# Shaping a minibinder against HpaR

A binder at this site on HpaR has to cover exposed leucine, isoleucine and proline side chains while accommodating the arginines, glutamates and glutamines beside them. Opposite charges lie close together, so a side chain that complements one neighbor may repel the next.

The target is the homoprotocatechuate degradation operon regulator HpaR from Alphaproteobacteria, and the starting design is a 70-residue helical minibinder. All structures and binding effects here are computed, and none has been tested experimentally.

Target sequence: MEARLTNPPETNRSLPIALLRAREKVMGPIRTMLSDVGVTEQQWRVLRVLNERGTLDPTEIAERSCLLLPSLTRILQTLEGKELITRAPHPTDRRKQLVTITQAGRQLIVDNMEESRRLNAWLKESFGNEKLEQLLDLLNELDTLERT

Starting binder: ESLFERMLRAADKEGVMDRLKTPDEIEDWLVKNFAAEAAKEMGAEQAKERLAELGHQFHAVFQYLRSLRQ

Computed backbone of the complex, before any changes:
């Protein structure tokens, strides 16, 4: 039997495909909002990490934002050009840099956090709060699995 | 039907899983076929980032699906 991407038979019950579809459903509206704001989803994720954690080096930003370092390097260049972050040499290792969100970057997050809250409210109303909590519990459990 | 669903259906119809083997090849195919529509929907910068990300995501899913044939 040949595996298919879209047909409703057995391949629609493939976990990797189901997760990809679900992620797109949740994130699609957020990407549309972000395009009006002037940042991409990955840029937004970096800004949120910096806003929550303060000044960080690029390795820690990459880990917390789930980005590869080459991708992060390009994102930091863009965010600096938009004046949403600043970079300064590390005080003890001048080859390293420390990254800090600017007040403009913080304000961008504050002004747009309401849409994130609306998405959560929409999920609770449309999908159901009990079902959403059950889904999150299952996803967290899945995340704890280790390969053997 | 969402843009994402149209991408999946087109990839299935054109046999992309068996024809294209790398994330870059899949991204290039996505750009060729969907860049204008994606840019209209989410803006040019977001579309470029998303199509690159989808190239990697489709590649990973395709590898998984091909492994099930073995």
């Amino acid at each position: 039997m040949e595996a298919r991407l879209t047909n409703p038979p057995e391949t629609n019950r493939s976990l990797p495909i189901a997760l990809l579809r679900a992620r797109e459903k949740v994130m699609g509206p957020i990407r549309t909002m972000l395009s009006d704001v002037g940042v991409t989803e990955q840029q937004w994720r970096v800004l949120r990490v910096l806003n929550e954690r303060g000044t960080l080096d690029p390795t820690e930003i990459a880990e917390r934002s789930c980005l590869l370092l080459p991708s992060l390097t390009r994102i930091l260049q863009t965010l600096e050009g938009k004046e949403l972050i600043t970079r300064a040499p590390h005080p003890t290792d001048r080859r390293k840099q420390l990254v800090t969100i600017t007040q403009a970057g913080r304000q961008l997050i504050v002004d747009n956090m309401e849409e994130s809250r609306r998405l959560n409210a929409w999920l609770k109303e449309s999908f159901g709060n009990e079902k959403l909590e059950q889904l999150l519990d299952l996803l967290n459990e899945l995340d704890t699995l280790e390969r053997t | 039907e969402s843009l994402f669903e149209r991408m999946l259906r087109a990839a299935d119809k054109e046999g992309v899983m068996d024809r294209l083997k790398t994330p870059d090849e899949i991204e290039d195919w996505l750009v060729k076929n969907f860049a204008a529509e994606a840019a209209k929907e989410m803006g040019a910068e977001q579309a470029k980032e998303r199509l690159a990300e989808l190239g990697h995501q489709f590649h990973a899913v395709f590898q998984y699906l091909r492994s099930l044939r073995q």

The binder meets the target mainly through its first and third helices. Each candidate is built on, and compared with, the best design so far, called the reference. Changes always refer to binder residues.

## Candidate 1

The modeled complex suggests that Phe4→Trp loosens binding. In the first helix, either ring rests against target Leu20, Arg21 and Glu24, but with tryptophan, binder Leu8 loses target Arg21 and binder Phe58 loses target Leu20. The larger indole probably displaces its neighbors without finding new partners. Phe4 stays.

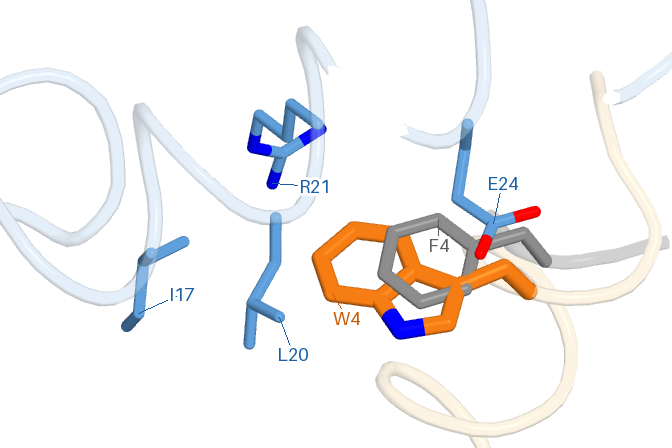
Phe4→Trp beside target Leu20, Arg21 and Glu24, with the old side chain gray, the new one orange and target residues blue. Here and below, any dashes link polar atoms that lie close in one sampled model; some don't hold up in repeat predictions, and the text doesn't count them.

## Candidate 2

Once Arg50→Gln is made, the predicted interaction is strengthened. This third-helix arginine forms a salt bridge with target Glu24 but also lies near the positive charges of target Arg23 and Arg31. Glutamine still lies against Arg31 and hydrogen-bonds to target Glu24, Arg31 and Gln42. Relief from repulsion likely outweighs the lost salt bridge, and this becomes the reference.

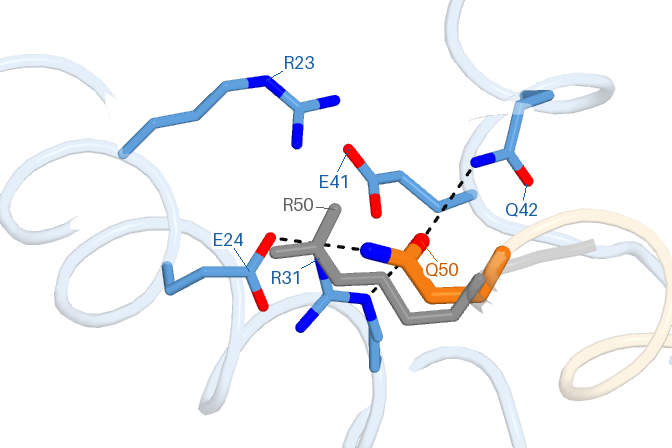
Arg50→Gln among target Arg23, Glu24, Arg31 and Gln42.

## Candidate 3

Leu8→Tyr + Asp12→Gln + Glu49→Ser + Gln50→Leu makes predicted binding much weaker. Serine is too short to keep Glu49's hydrogen bonds to target Thr40 and Gln43, and Leu50 touches target Arg31 but has no polar group to replace glutamine's. Tyr8 loses target Arg21, while Gln12 only grazes target Thr11. The lost hydrogen bonds are a plausible cause, though no change is isolated. All are dropped.

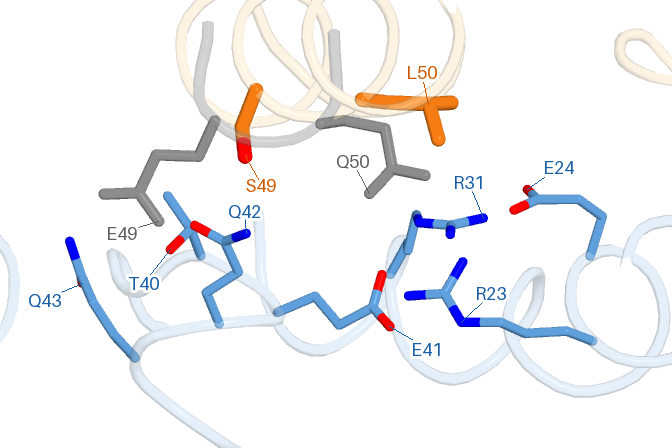
Glu49→Ser and Gln50→Leu near target Arg31, Thr40 and Gln43.

## Candidate 4

The verdict on Glu53→Ala + Leu54→Ile + Gln57→Arg + Phe58→Ile is sharply reduced binding in the model, with no reliable placement of the binder. In the reference, Glu53 pairs with target Arg23 and Arg45, while Gln57 and Phe58 cover target Leu20. Removing an acid and adding a base near those arginines could be costly, but there are no trustworthy new contacts to check. The reference stands.

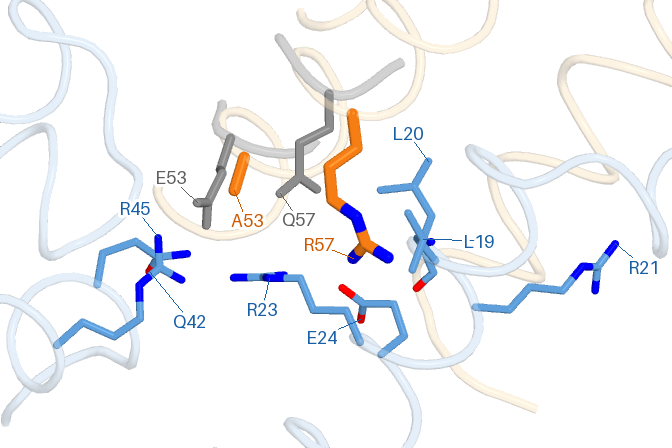
Glu53→Ala and Gln57→Arg, laid onto the earlier pose, near target Leu20, Arg23 and Arg45.

## Candidate 5

What Ala11→Tyr + His56→Glu produces is tighter predicted binding. In the third helix, Glu56 keeps histidine's contact with target Leu68 and adds a hydrogen bond to target Ser71, whose hydroxyl is a natural partner for a carboxylate. Binder Phe62 also picks up target Ile17. Position 11 has no lasting target contact before or after, though an indirect contribution is possible. Both changes are carried forward.

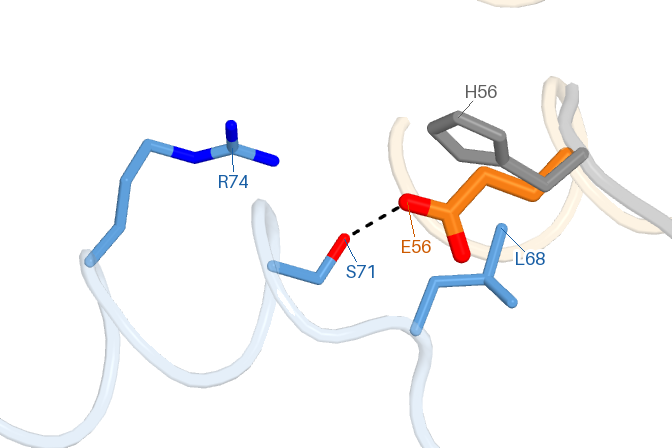
His56→Glu beside target Leu68, Ser71 and Arg74.

## Candidate 6

Predicted binding by the Glu56→Lys variant trails that of the reference. Lysine gives up the contact with target Leu68 and merely brushes target Ser71, and binder Glu49 lets go of target Gln43. This single change suggests that the acid suits the spot, perhaps also because target Arg74 is nearby. Glu56 stays.

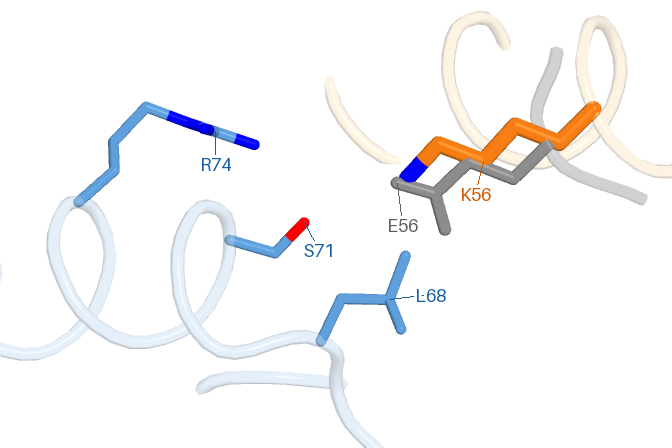
Glu56→Lys near target Leu68, Ser71 and Arg74.

## Candidate 7

Modeling suggests that Thr22→Asp + Arg69→Leu loosens binding considerably. Loop position 22 has no stable target contact in either form, and position 69, near the binder's end, only skims the target's N-terminal segment. Farther away, binder Gln50 loses its hydrogen bond to target Gln42. These modest differences do not explain so large an effect. Neither change is kept.

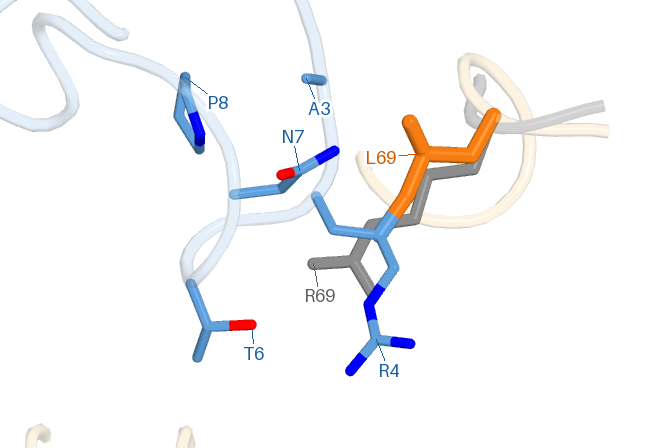
Arg69→Leu alongside target Arg4, Thr6, Asn7 and Pro8.

## Candidate 8

With Glu45→Phe in place, the predicted interaction is severely undermined. Early in the third helix, Glu45 lies against target Thr40, hydrogen-bonds to target Gln43 and forms a salt bridge with target Lys82. Phenylalanine can make neither polar interaction and hardly reaches Thr40. Binder Glu49 loses Gln43 too, so the glutamate appears to support a wider network. It is retained.

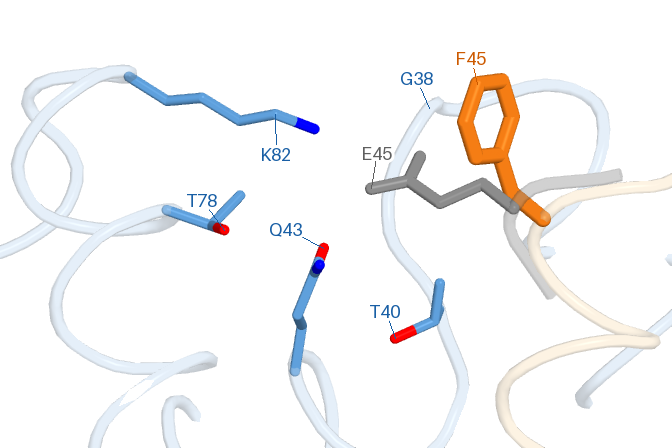
Glu45→Phe near target Thr40, Gln43 and Lys82.

## Candidate 9

Leu8→Tyr + Arg69→Thr makes computed binding weaker. Tyr8 keeps target Ile17 and reaches target Thr11 but loses target Arg21, as in candidate 3. Thr69 settles against target Pro8, while binder Gln50 slips off target Arg31. The new peripheral contacts apparently fail to repay those lost along the arginines, and both changes are discarded.

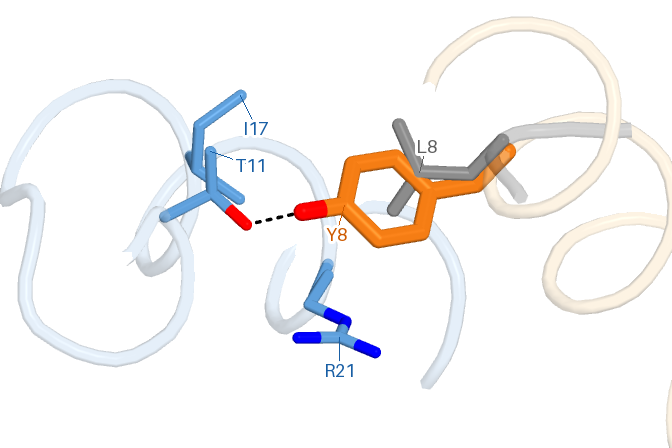
Leu8→Tyr among target Thr11, Ile17 and Arg21.

## Candidate 10

For Glu49→Gln, the computed verdict is greatly reduced binding. The amide keeps its hydrogen bond and packing with target Thr40 but loses both with target Gln43, and binder Gln50 comes away from target Arg31. Since the two side chains are almost the same size, the carboxylate's charge and its ability to accept hydrogen bonds at both oxygens probably matter. Glu49 stays.

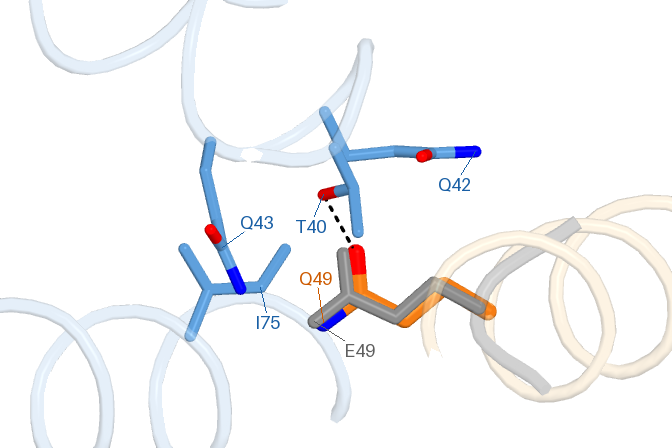
Glu49→Gln beside target Thr40, Gln42 and Gln43.

## Candidate 11

Phe4→Tyr + Gln46→Ile + Val61→Met + Arg69→Leu produces far weaker predicted binding, and the model cannot settle on a complex. In the reference, Gln46 hydrogen-bonds to target Gln42 and the backbone of target Glu41, which isoleucine's side chain cannot do. Positions 4 and 61 also grow larger where they meet target Leu20 and Pro16, respectively. The cause cannot be assigned, and nothing is carried forward.

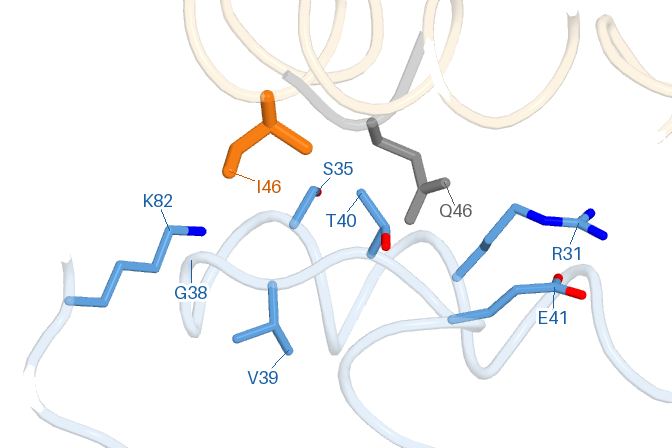
Gln46→Ile near target Arg31, Thr40 and Glu41.

## Candidate 12

Binding by the Glu49→Phe + Gln50→Glu variant is expected to fall short of the reference. Phe49 contacts target Thr40, Arg74 and Ile75, at the price of glutamate's hydrogen bonds. Glu50 gains salt bridges with target Arg23 and Arg31 but sits near target Glu24 and Glu41. Its predicament mirrors that of the original arginine, suggesting that either charge meets some repulsion here, though Phe49 could account for the loss. The pair is dropped.

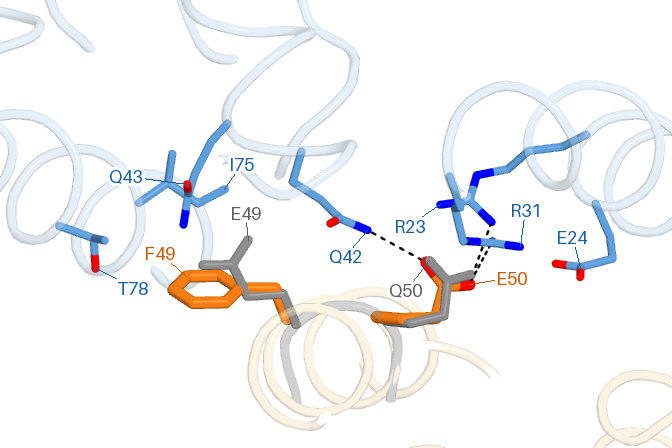
Glu49→Phe and Gln50→Glu near target Arg23, Glu24, Arg31 and Ile75.

## Candidate 13

The calculation suggests that Phe4→Leu + Glu45→Arg + Gln46→Arg + Glu56→Phe loosens binding drastically, leaving no dependable binding geometry. Judged from the reference, the new arginines would face target Lys82 and Arg31, Phe56 would forfeit the hydrogen bond to target Ser71, and Leu4 would offer less surface to target Leu20. Charge repulsion is a reasonable but unproven explanation. The reference is unchanged.

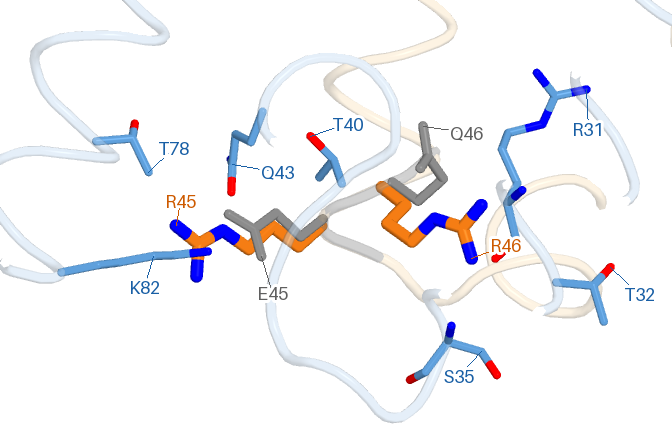
Gln46→Arg and Glu45→Arg, laid onto the earlier pose, near target Arg31, Thr40 and Lys82.

## Candidate 14

Once Asp24→Glu + Ala36→Pro + Gln50→Tyr + Val61→Ala are made, the modeled interaction is strengthened. Tyr50 keeps a hydrogen bond to target Glu24 and lies against both that residue and target Arg31, giving up glutamine's other hydrogen bonds. An uncharged ring with a polar tip plausibly suits this mixed patch.

Ala61 keeps target Pro16 but releases target Ile17. Binder Gln46 gains a hydrogen bond to the backbone of target Arg31, and binder Leu68 reaches target Pro8. The two second-helix changes make no persistent target contact. Credit belongs to the set, which becomes the reference.

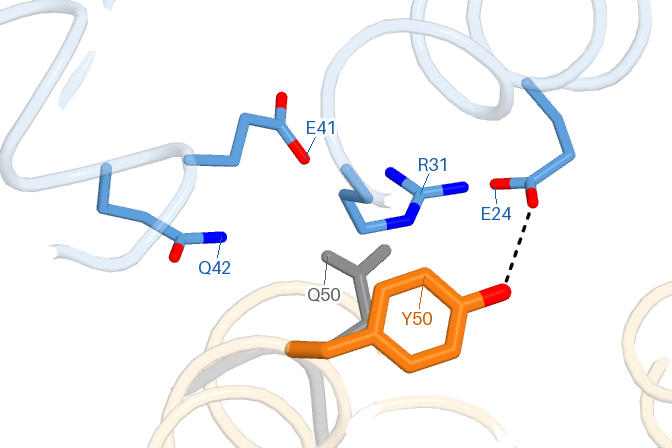
Gln50→Tyr beside target Glu24 and Arg31.

## Candidate 15

Gln46→Phe + Glu49→Asp makes predicted binding far weaker. Phe46 spreads over target Ser35, Gly38, Val39 and Thr40 but abandons glutamine's hydrogen bonds to the target backbone. The shorter Asp49 only rests on Thr40, and binder Glu45 loses its hold on target Thr40, Gln43 and Lys82. Added nonpolar contact seems a poor exchange for this polar network, and both changes are dropped.

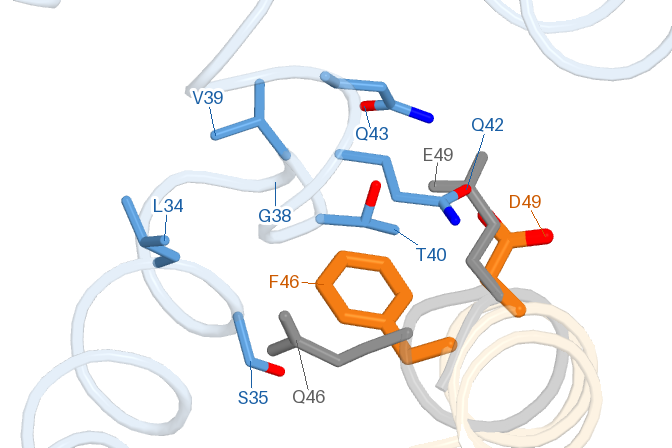
Gln46→Phe and Glu49→Asp near target Ser35, Val39, Thr40 and Gln43.

## Candidate 16

The model's verdict on Lys13→Glu + Glu49→Asp + Glu56→Arg + Ala61→Leu is much reduced binding. Asp49 keeps target Thr40 and forms a salt bridge with target Arg74, yet again misses target Gln43. Arg56 touches target Leu68 without the hydrogen bond to target Ser71. Leu61 regains target Ile17, while loop position 13 has no consistent target contact. The lost bonds may outweigh the gains, and none of the changes is kept.

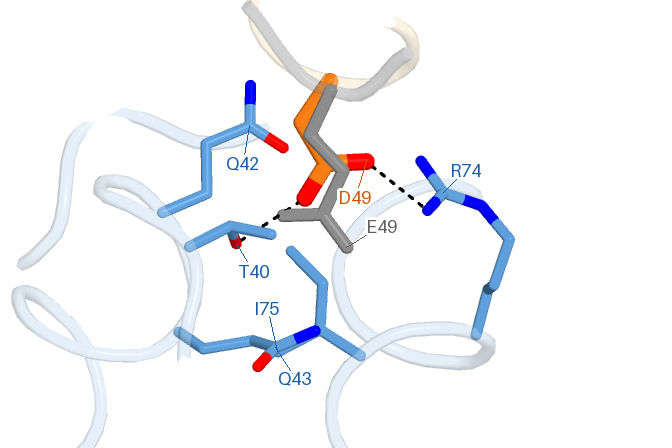
Glu49→Asp among target Thr40, Gln43 and Arg74.

## Candidate 17

What Glu53→Asn + Glu56→Leu yields is weaker predicted binding. Glu53, despite lying near target Glu41, forms salt bridges with target Arg23 and Arg45 and a hydrogen bond to target Gln42. Asparagine, shorter and neutral, holds none of these. Leu56 loses target Ser71 and even target Leu68, so hydrophobicity does not guarantee packing. Either loss could be responsible, and both glutamates stay.

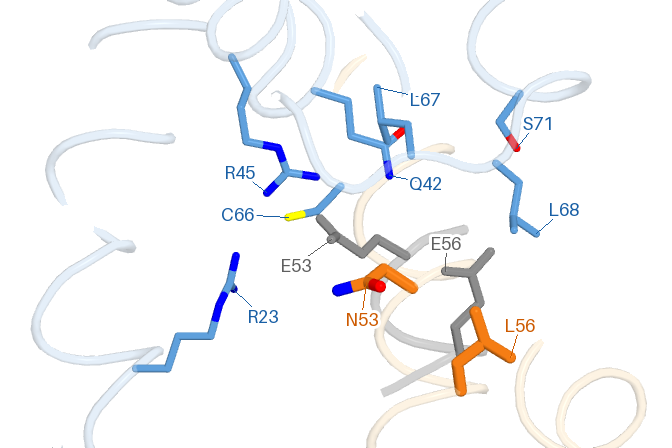
Glu53→Asn and Glu56→Leu near target Arg23, Arg45, Leu68 and Ser71.

## What HpaR wants from a binder

Candidate 14 is the best design overall, with a confidently modeled interface and much stronger predicted binding than the start. It carries Ala11→Tyr + Asp24→Glu + Ala36→Pro + Arg50→Tyr + His56→Glu + Val61→Ala.

Final binder: ESLFERMLRAYDKEGVMDRLKTPEEIEDWLVKNFAPEAAKEMGAEQAKEYLAELGEQFHAAFQYLRSLRQ

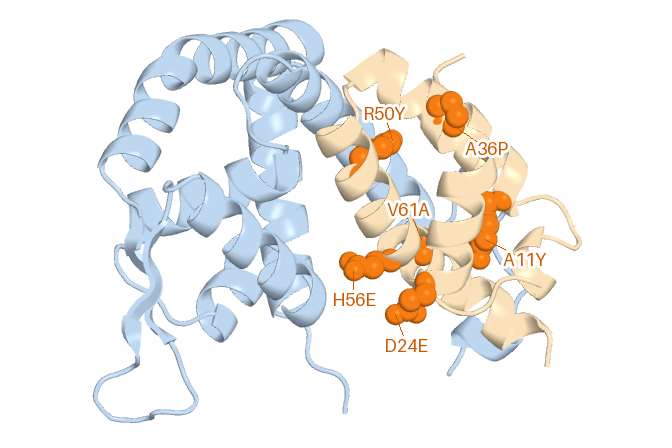
The final complex, with the target pale blue, the binder pale orange and side chains that differ from the start shown as orange spheres.

The predictions favor a row of glutamates along the binder's third helix: Glu45 for target Gln43 and Lys82, Glu49 for target Thr40 and Gln43, Glu53 for target Arg23 and Arg45, and Glu56 for target Leu68 and Ser71. Single changes support positions 45, 49 and 56, whereas the case for 53 rests on combinations. At 49, both charge and reach seem to count, since every replacement loses the hydrogen bond to Gln43.

Among these acids, the models prefer neutral hydrogen-bonding side chains: glutamine at 46 to engage the target backbone, and tyrosine or glutamine at 50, between target Glu24 and Arg31. Binder Phe4, Leu8, Gln57, Phe58, Ala61 and Phe62 supply the packing along target Pro16, Ile17, Leu20 and Arg21, with binder Glu5 pairing with Arg21.

The predictions argue against enlarging Phe4 to tryptophan, placing positive charge at 50 or 56, and trading the third helix's hydrogen bonds for hydrophobic bulk.